Redesigning a nanobody against a phage ABA sandwich domain

The target was a bacterial phage ABA sandwich domain-containing protein, possibly just one domain of it.

Target sequence: MNMGLNERRKIKEMQEVTLPGRVKEIEEICGAPIPYQVDWESMADDGQALNFVDNISCHRLNMALRMICQDDMGKQAVREGLKEVKLKNVKDRESMSLSFTGGVLEMHCAYALGAGGMFSDGEIRQLLEQRL

Starting nanobody, numbered sequentially rather than by an antibody scheme: QVQLVESGGGLVQAGGSLRLSCAASGSDGSILFMGWYRQAPGKERELVAAITSDGTTNYADSVKGRFTISRDNAKNTVYLQMNSLKPEDTAVYYCNFLFLERDGDTISPDSYWGKGTPVTVSS

Predicted complex (target, then binder):
Amino acid sequence: MNMGLNERRKIKEMQEVTLPGRVKEIEEICGAPIPYQVDWESMADDGQALNFVDNISCHRLNMALRMICQDDMGKQAVREGLKEVKLKNVKDRESMSLSFTGGVLEMHCAYALGAGGMFSDGEIRQLLEQRL
Amino acid sequence: QVQLVESGGGLVQAGGSLRLSCAASGSDGSILFMGWYRQAPGKERELVAAITSDGTTNYADSVKGRFTISRDNAKNTVYLQMNSLKPEDTAVYYCNFLFLERDGDTISPDSYWGKGTPVTVSS
């Protein structure tokens, strides 16, 4: 699929500004920068999905991390156990998934559906706490 | 073995009201999505109203302002209040729940459907 100019501009802004800001926020929360890997083609292929990635995944992950990292044990668990966050867009709710394997948190969300296409910060926290 | 039981359908005159209920049993998973669909004879099933785990609601344009979806999370029950009913609302109404299910390191939704409750709106 060929991305349009508007999609490429939004992706560049997210890569250069939005996601680095969220990684810095993660570092402030737990003491280590945890990188993102985003399937940009899946985001650009689906309507308004790019407009919601920050709020749906990045914000909610960081809300979950703040709860986990309320003490030093939680901060250390995150620094040692969470290595990477992978984001991918799916087109319907039935294709959504949230997984944490080998230190990789992988979120497949229906970003174009807004709040109805995401996992809550509570669901993200619960999965991480059980596996960290 | 998740079971969905719909109730509240029936025959009503145009302008009247009905309240549909759908109760789920048999799952320990949290609910991502609860929705009402309808299917009239000779037509495809269409979404009527939905409510997600965060409380966000969505309605088909044809029912906005007349129908209200709500839920009781303690009972795993979704309701559809149908006011100002029209003959065009005649259909079998189905509830649909998406439960979040854990399989090892993964949480994903599984979809469940009720058997349907008929609604007939006479002119």

All structures and binding outcomes here are predictions, with no measurements behind them.

The first step made the binder replacements D54->T, S108->R and P109->F, and binding probably deteriorated sharply. S108 had rested against target S97, and P109 against target E94 and M96. The variant could not be placed reliably, leaving the cause open. The starting design remained the reference, the best design so far and the base for the next step.

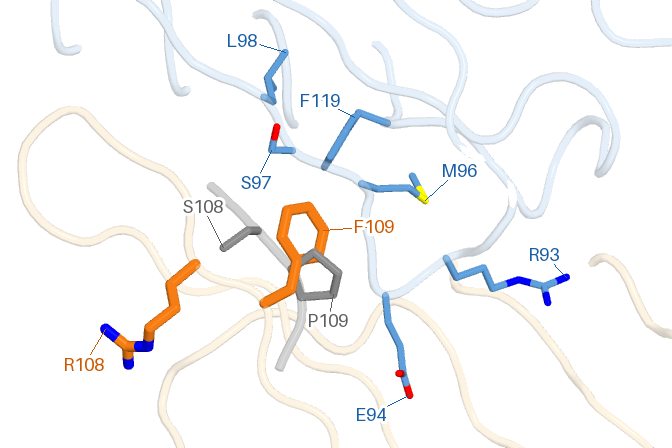
P109->F and S108->R overlaid on the reference pose near target E94, M96 and S97, with old side chains gray, new ones orange and target residues blue. Throughout, dashed lines are the polar contacts of just the one model drawn; some don't hold up in repeat predictions, and the text doesn't count them.

With T56->I and F99->I, the predicted hold was neither firmer nor looser than the reference's. I56 settled against target A115, which threonine had only grazed, and binder D54 gained a salt bridge to target R60. Position 99 made no lasting contact either way. Neither replacement was kept.

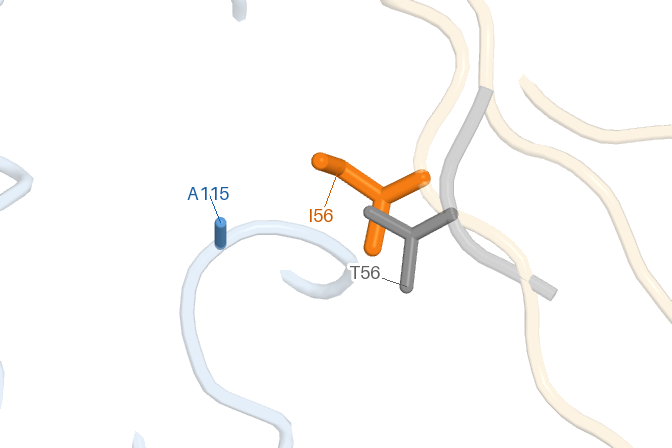
T56->I beside target A115.

Modeling suggested that, upon S30->R and R102->L, the binder gained affinity. Where serine had hardly reached target E123, R30 formed a salt bridge with it and hydrogen bonds to the target backbone at G116 and M118. L102 lay against target Q126, giving up a hydrogen bond to target Q130 but removing a positive charge from beside target R131. Either end may have profited from better matched charges, and this variant became the reference.

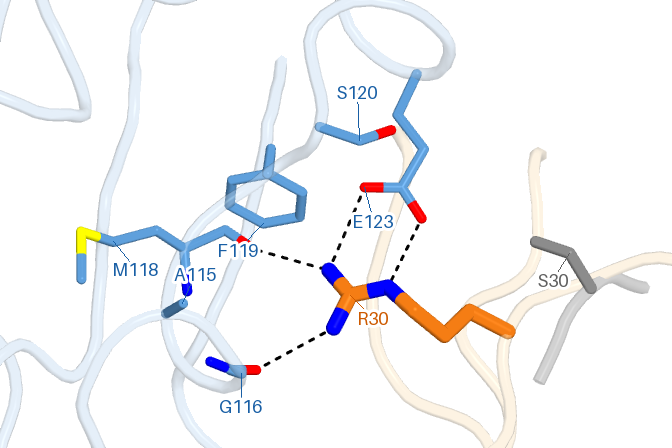
S30->R near target G116, M118 and E123.

The next pair, F33->R and L100->A, seemed to hurt predicted binding. F33 had skimmed target R93, whereas R33 formed a salt bridge with target E94 at the price of sitting near R93's like charge. A100 still touched target F119, though alanine offers less hydrophobic surface than leucine. Binder R30 also lost its hydrogen bonds to the target backbone. These costs may have outweighed the new bridge, and the pair was dropped.

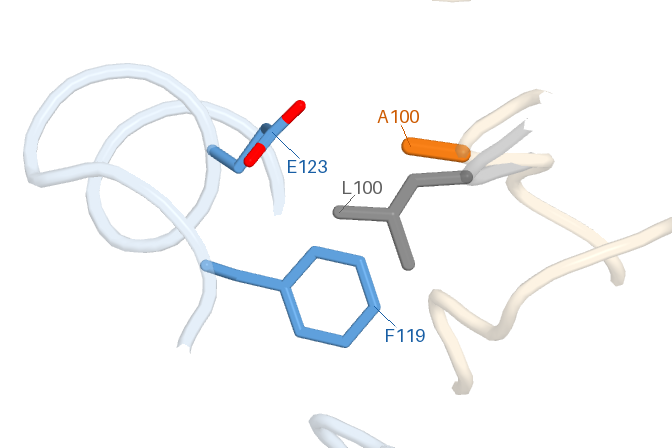
L100->A beside target F119 and E123.

For the variant with L98->K, L102->Y and P109->L, binding probably became far weaker. Binder L98 had lain against target R93 and E94, L102 against target Q126, and P109 against target E94 and M96. Three nonpolar contacts were altered at once, and no dependable complex emerged to show which mattered. The reference stood.

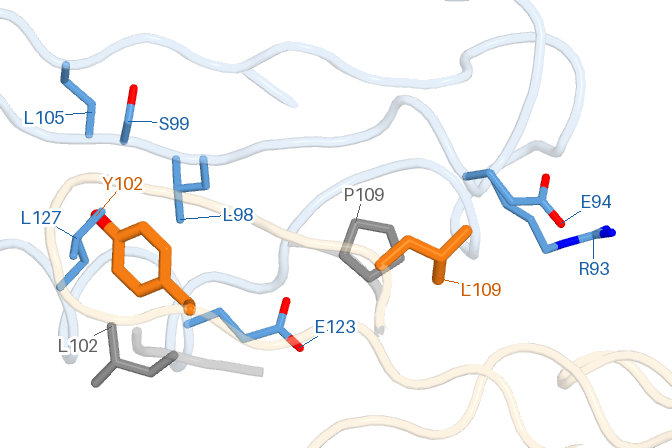
P109->L and L102->Y overlaid on the reference pose near target R93, E94, E123 and L127.

Judged against the reference, D105->E with P109->Y gave a much looser predicted hold and was discarded. D105 had paired backbone to backbone with target F100, hydrogen bonded to target T101 and touched target R131. A longer acid or the loss of proline's rigidity could have upset this stretch of CDR3, the third binding loop, but the variant's placement was too uncertain to tell.

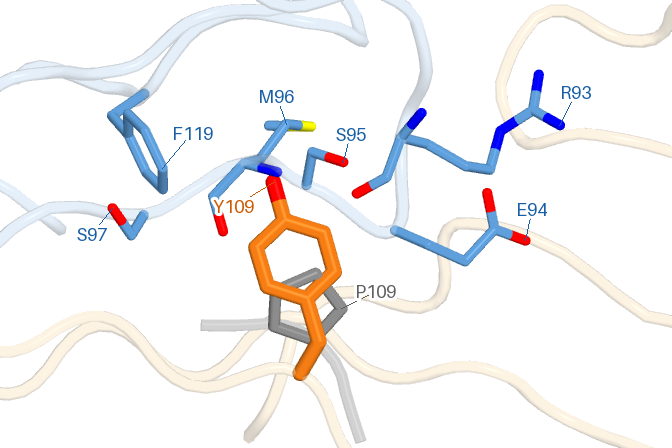
P109->Y overlaid on the reference pose near target E94, M96 and F119.

Upon F33->R and F99->I, the binder gained modeled affinity. R33 again traded a glancing contact with target R93 for a salt bridge with target E94, while position 99 still had no steady partner. The bridge is the likelier explanation, which casts suspicion on L100->A in the earlier pairing, although F33->R was never tested alone. Both replacements entered the reference.

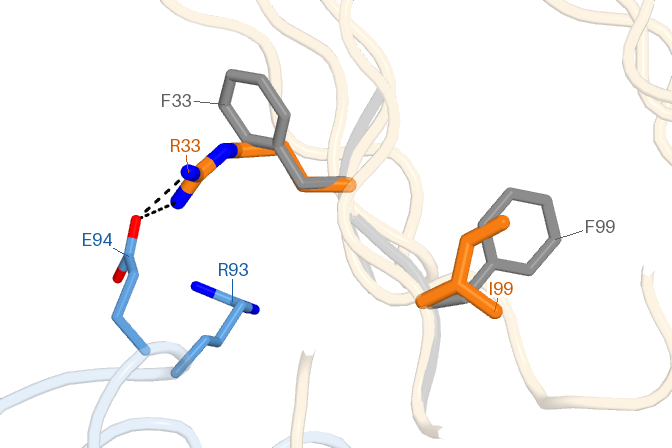
F33->R and F99->I with target R93 and E94.

Together, R30->Y and I107->M appeared to hurt predicted binding badly and were not kept. R30 had held target E123 and the M118 backbone, and tyrosine cannot supply that salt bridge. I107 had paired with the backbone of target L98 while nestling among target L98, F119 and E123, a site that may suit a branched side chain better than flexible methionine. No trustworthy pose was available to check either idea.

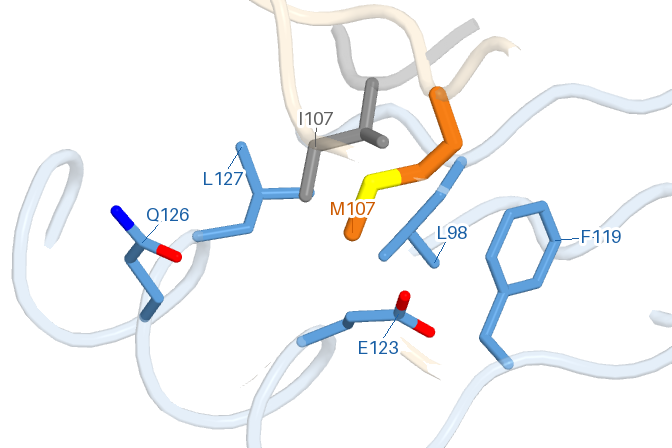
I107->M among target L98, F119, E123 and L127.

For the variant carrying T56->I, E101->K and D110->K, binding probably improved. None of these positions touched the target steadily before or after, so their own contacts do not explain it. Elsewhere, binder D54 and D105 gained salt bridges to target R93 and R131 respectively, and binder G104 gained a backbone hydrogen bond to target Q130, while D105 lost its bond to target T101. The effect may have been indirect. All three replacements were carried forward.

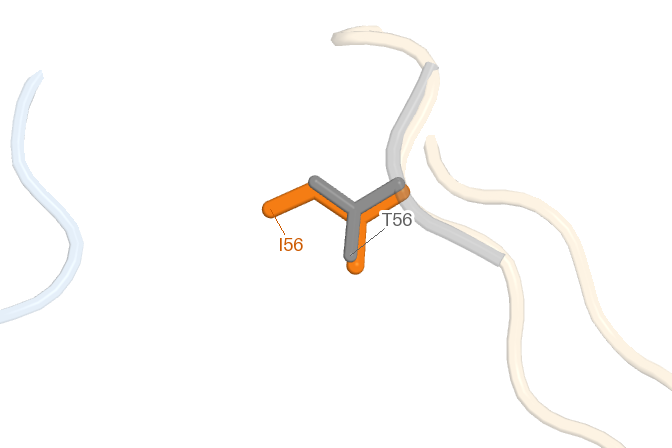
T56->I, with no target residue close enough to draw.

With R33->Y and P109->Y, the computed hold was far looser than that of the reference, which stayed in place. Tyrosine removed the charge that had paired binder R33 with target E94, and the proline against target E94 and M96 went too. Either loss could have mattered, and the variant found no convincing position on the target.

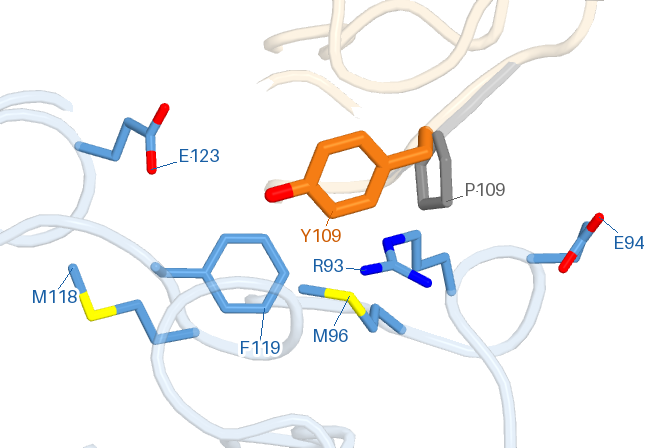
P109->Y overlaid on the reference pose near target R93, E94 and M96.

Modeling suggested that R30->W, L32->I and P109->N cost the binder much of its affinity. R30 had bonded to target M118 and E123, L32 had leaned on target R93, and P109 on target E94 and M96. Tryptophan lacks arginine's charge and asparagine lacks proline's constrained backbone, but the new contacts could not be established. The set was rejected.

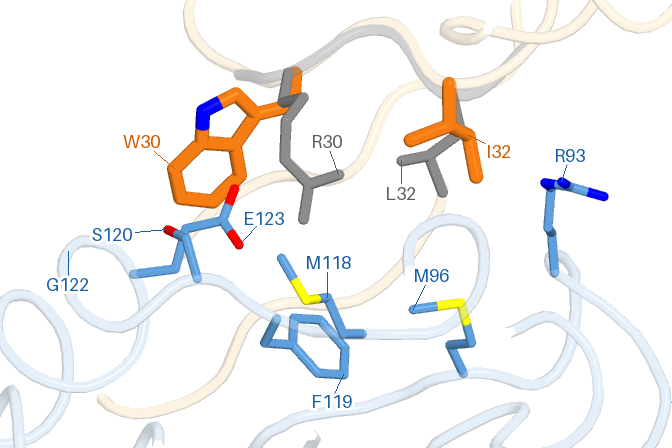
R30->W and L32->I overlaid on the reference pose near target R93, M118 and E123.

The step combining R30->K and D105->W seemed very damaging to predicted binding. Despite keeping the charge, K30 only brushed target A115, M118 and E123, without arginine's salt bridge or hydrogen bond. W105 kept the backbone pairing with target F100 and lay against target F100, T101 and R131, but lost the salt bridge to R131. Added bulk apparently could not make up for the lost polar contacts, and the reference was unchanged.

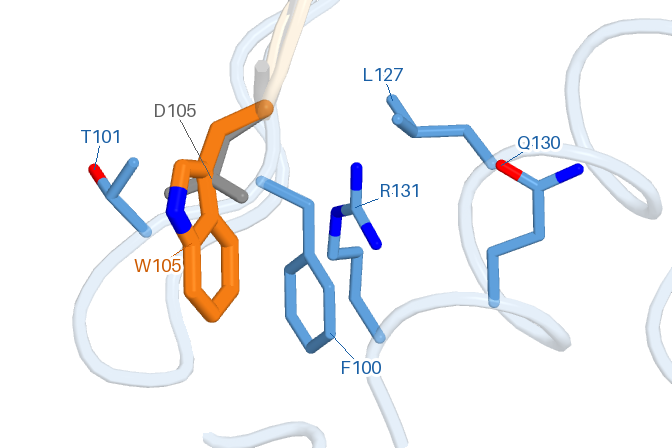
D105->W beside target F100, T101 and R131.

For the D54->R and L102->I variant, binding probably deteriorated. Reversing the charge at binder position 54 exchanged a salt bridge with target R93 for contact with target A115. I102 stayed on target Q126 but touched target L127 instead of Q130. The lost bridge is a plausible cause, though the altered branching may have contributed. Neither replacement was retained.

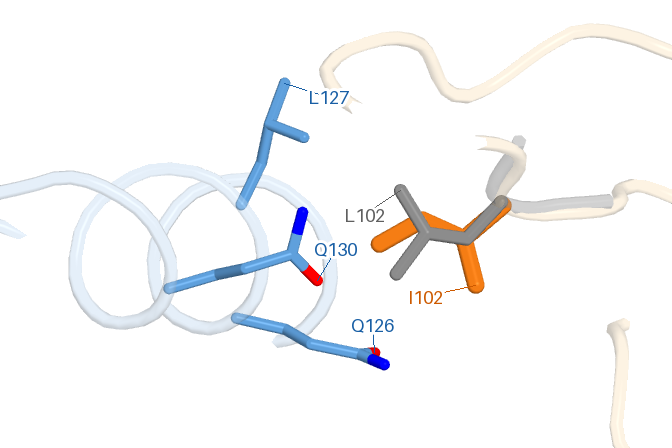
L102->I beside target Q126, L127 and Q130.

Against the reference, L32->F, D54->T and T106->S left the predicted hold much looser and were set aside. F32 kept the contact with target R93 and added target M96, while S106 sat on target S99 as threonine had. However, T54 lost the salt bridge to target R93, and binder T52 and L98 also lost touch with that arginine, suggesting that the cluster around it mattered.

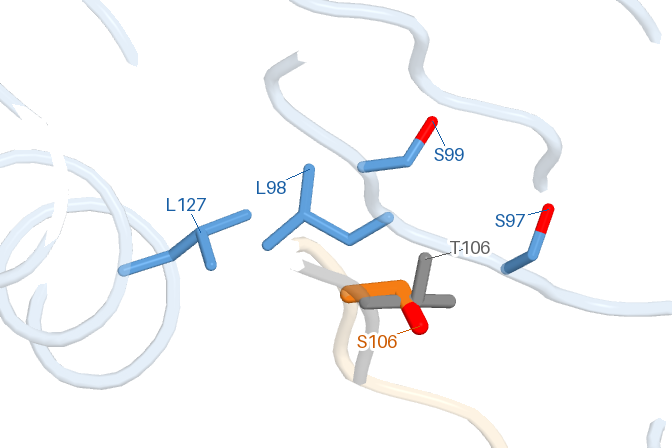
T106->S near target S97, L98 and S99.

The combination of L100->A, G104->P and D105->V seemed to hurt predicted binding severely. L100 had rested on target F119, G104's backbone had bonded to target Q130, and D105 had engaged target F100 and R131. Proline restricts a backbone that glycine leaves free, and valine cannot form a salt bridge, but without a reliable pose these remained possibilities. The reference was kept.

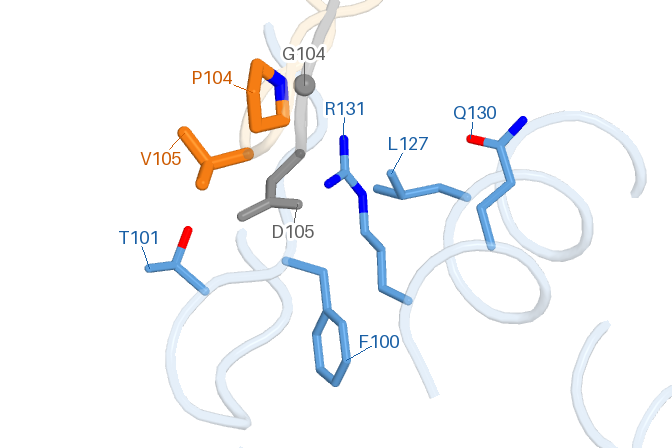
D105->V and G104->P near target F100, Q130 and R131.

The best design overall carried S30->R, F33->R, T56->I, F99->I, E101->K, R102->L and D110->K, and was predicted to bind far better than the start, with a confidently modeled interface.

Final sequence: QVQLVESGGGLVQAGGSLRLSCAASGSDGRILRMGWYRQAPGKERELVAAITSDGITNYADSVKGRFTISRDNAKNTVYLQMNSLKPEDTAVYYCNFLILKLDGDTISPKSYWGKGTPVTVSS

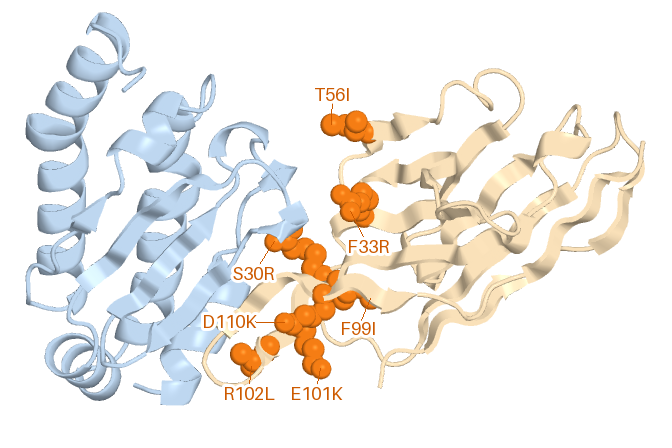
The final complex, with the target pale blue, the binder pale orange and side chains that differ from the start as orange spheres.

The predictions favor a binder whose CDR3 runs along the target's strand, with binder D105 and I107 pairing with the backbone of target F100 and L98. Nonpolar side chains support it: binder L98 on target R93 and E94, L100 on target F119, L102 on target Q126 and Q130, I107 among target L98, F119 and L127, and P109 on target E94 and M96. Around this core they favor complementary charges, with binder arginines at 30 and 33 facing target E123 and E94, and binder aspartates at 54 and 105 facing target R93 and R131.

They argue against replacing binder P109, giving up those salt bridges, shrinking binder L100, or assuming that lysine can stand in for R30 or glutamate for D105. Every step changed several residues, so the firmest lessons are the repeated ones: each variant that lost binder P109, R30, D54 or D105 was predicted to bind less well.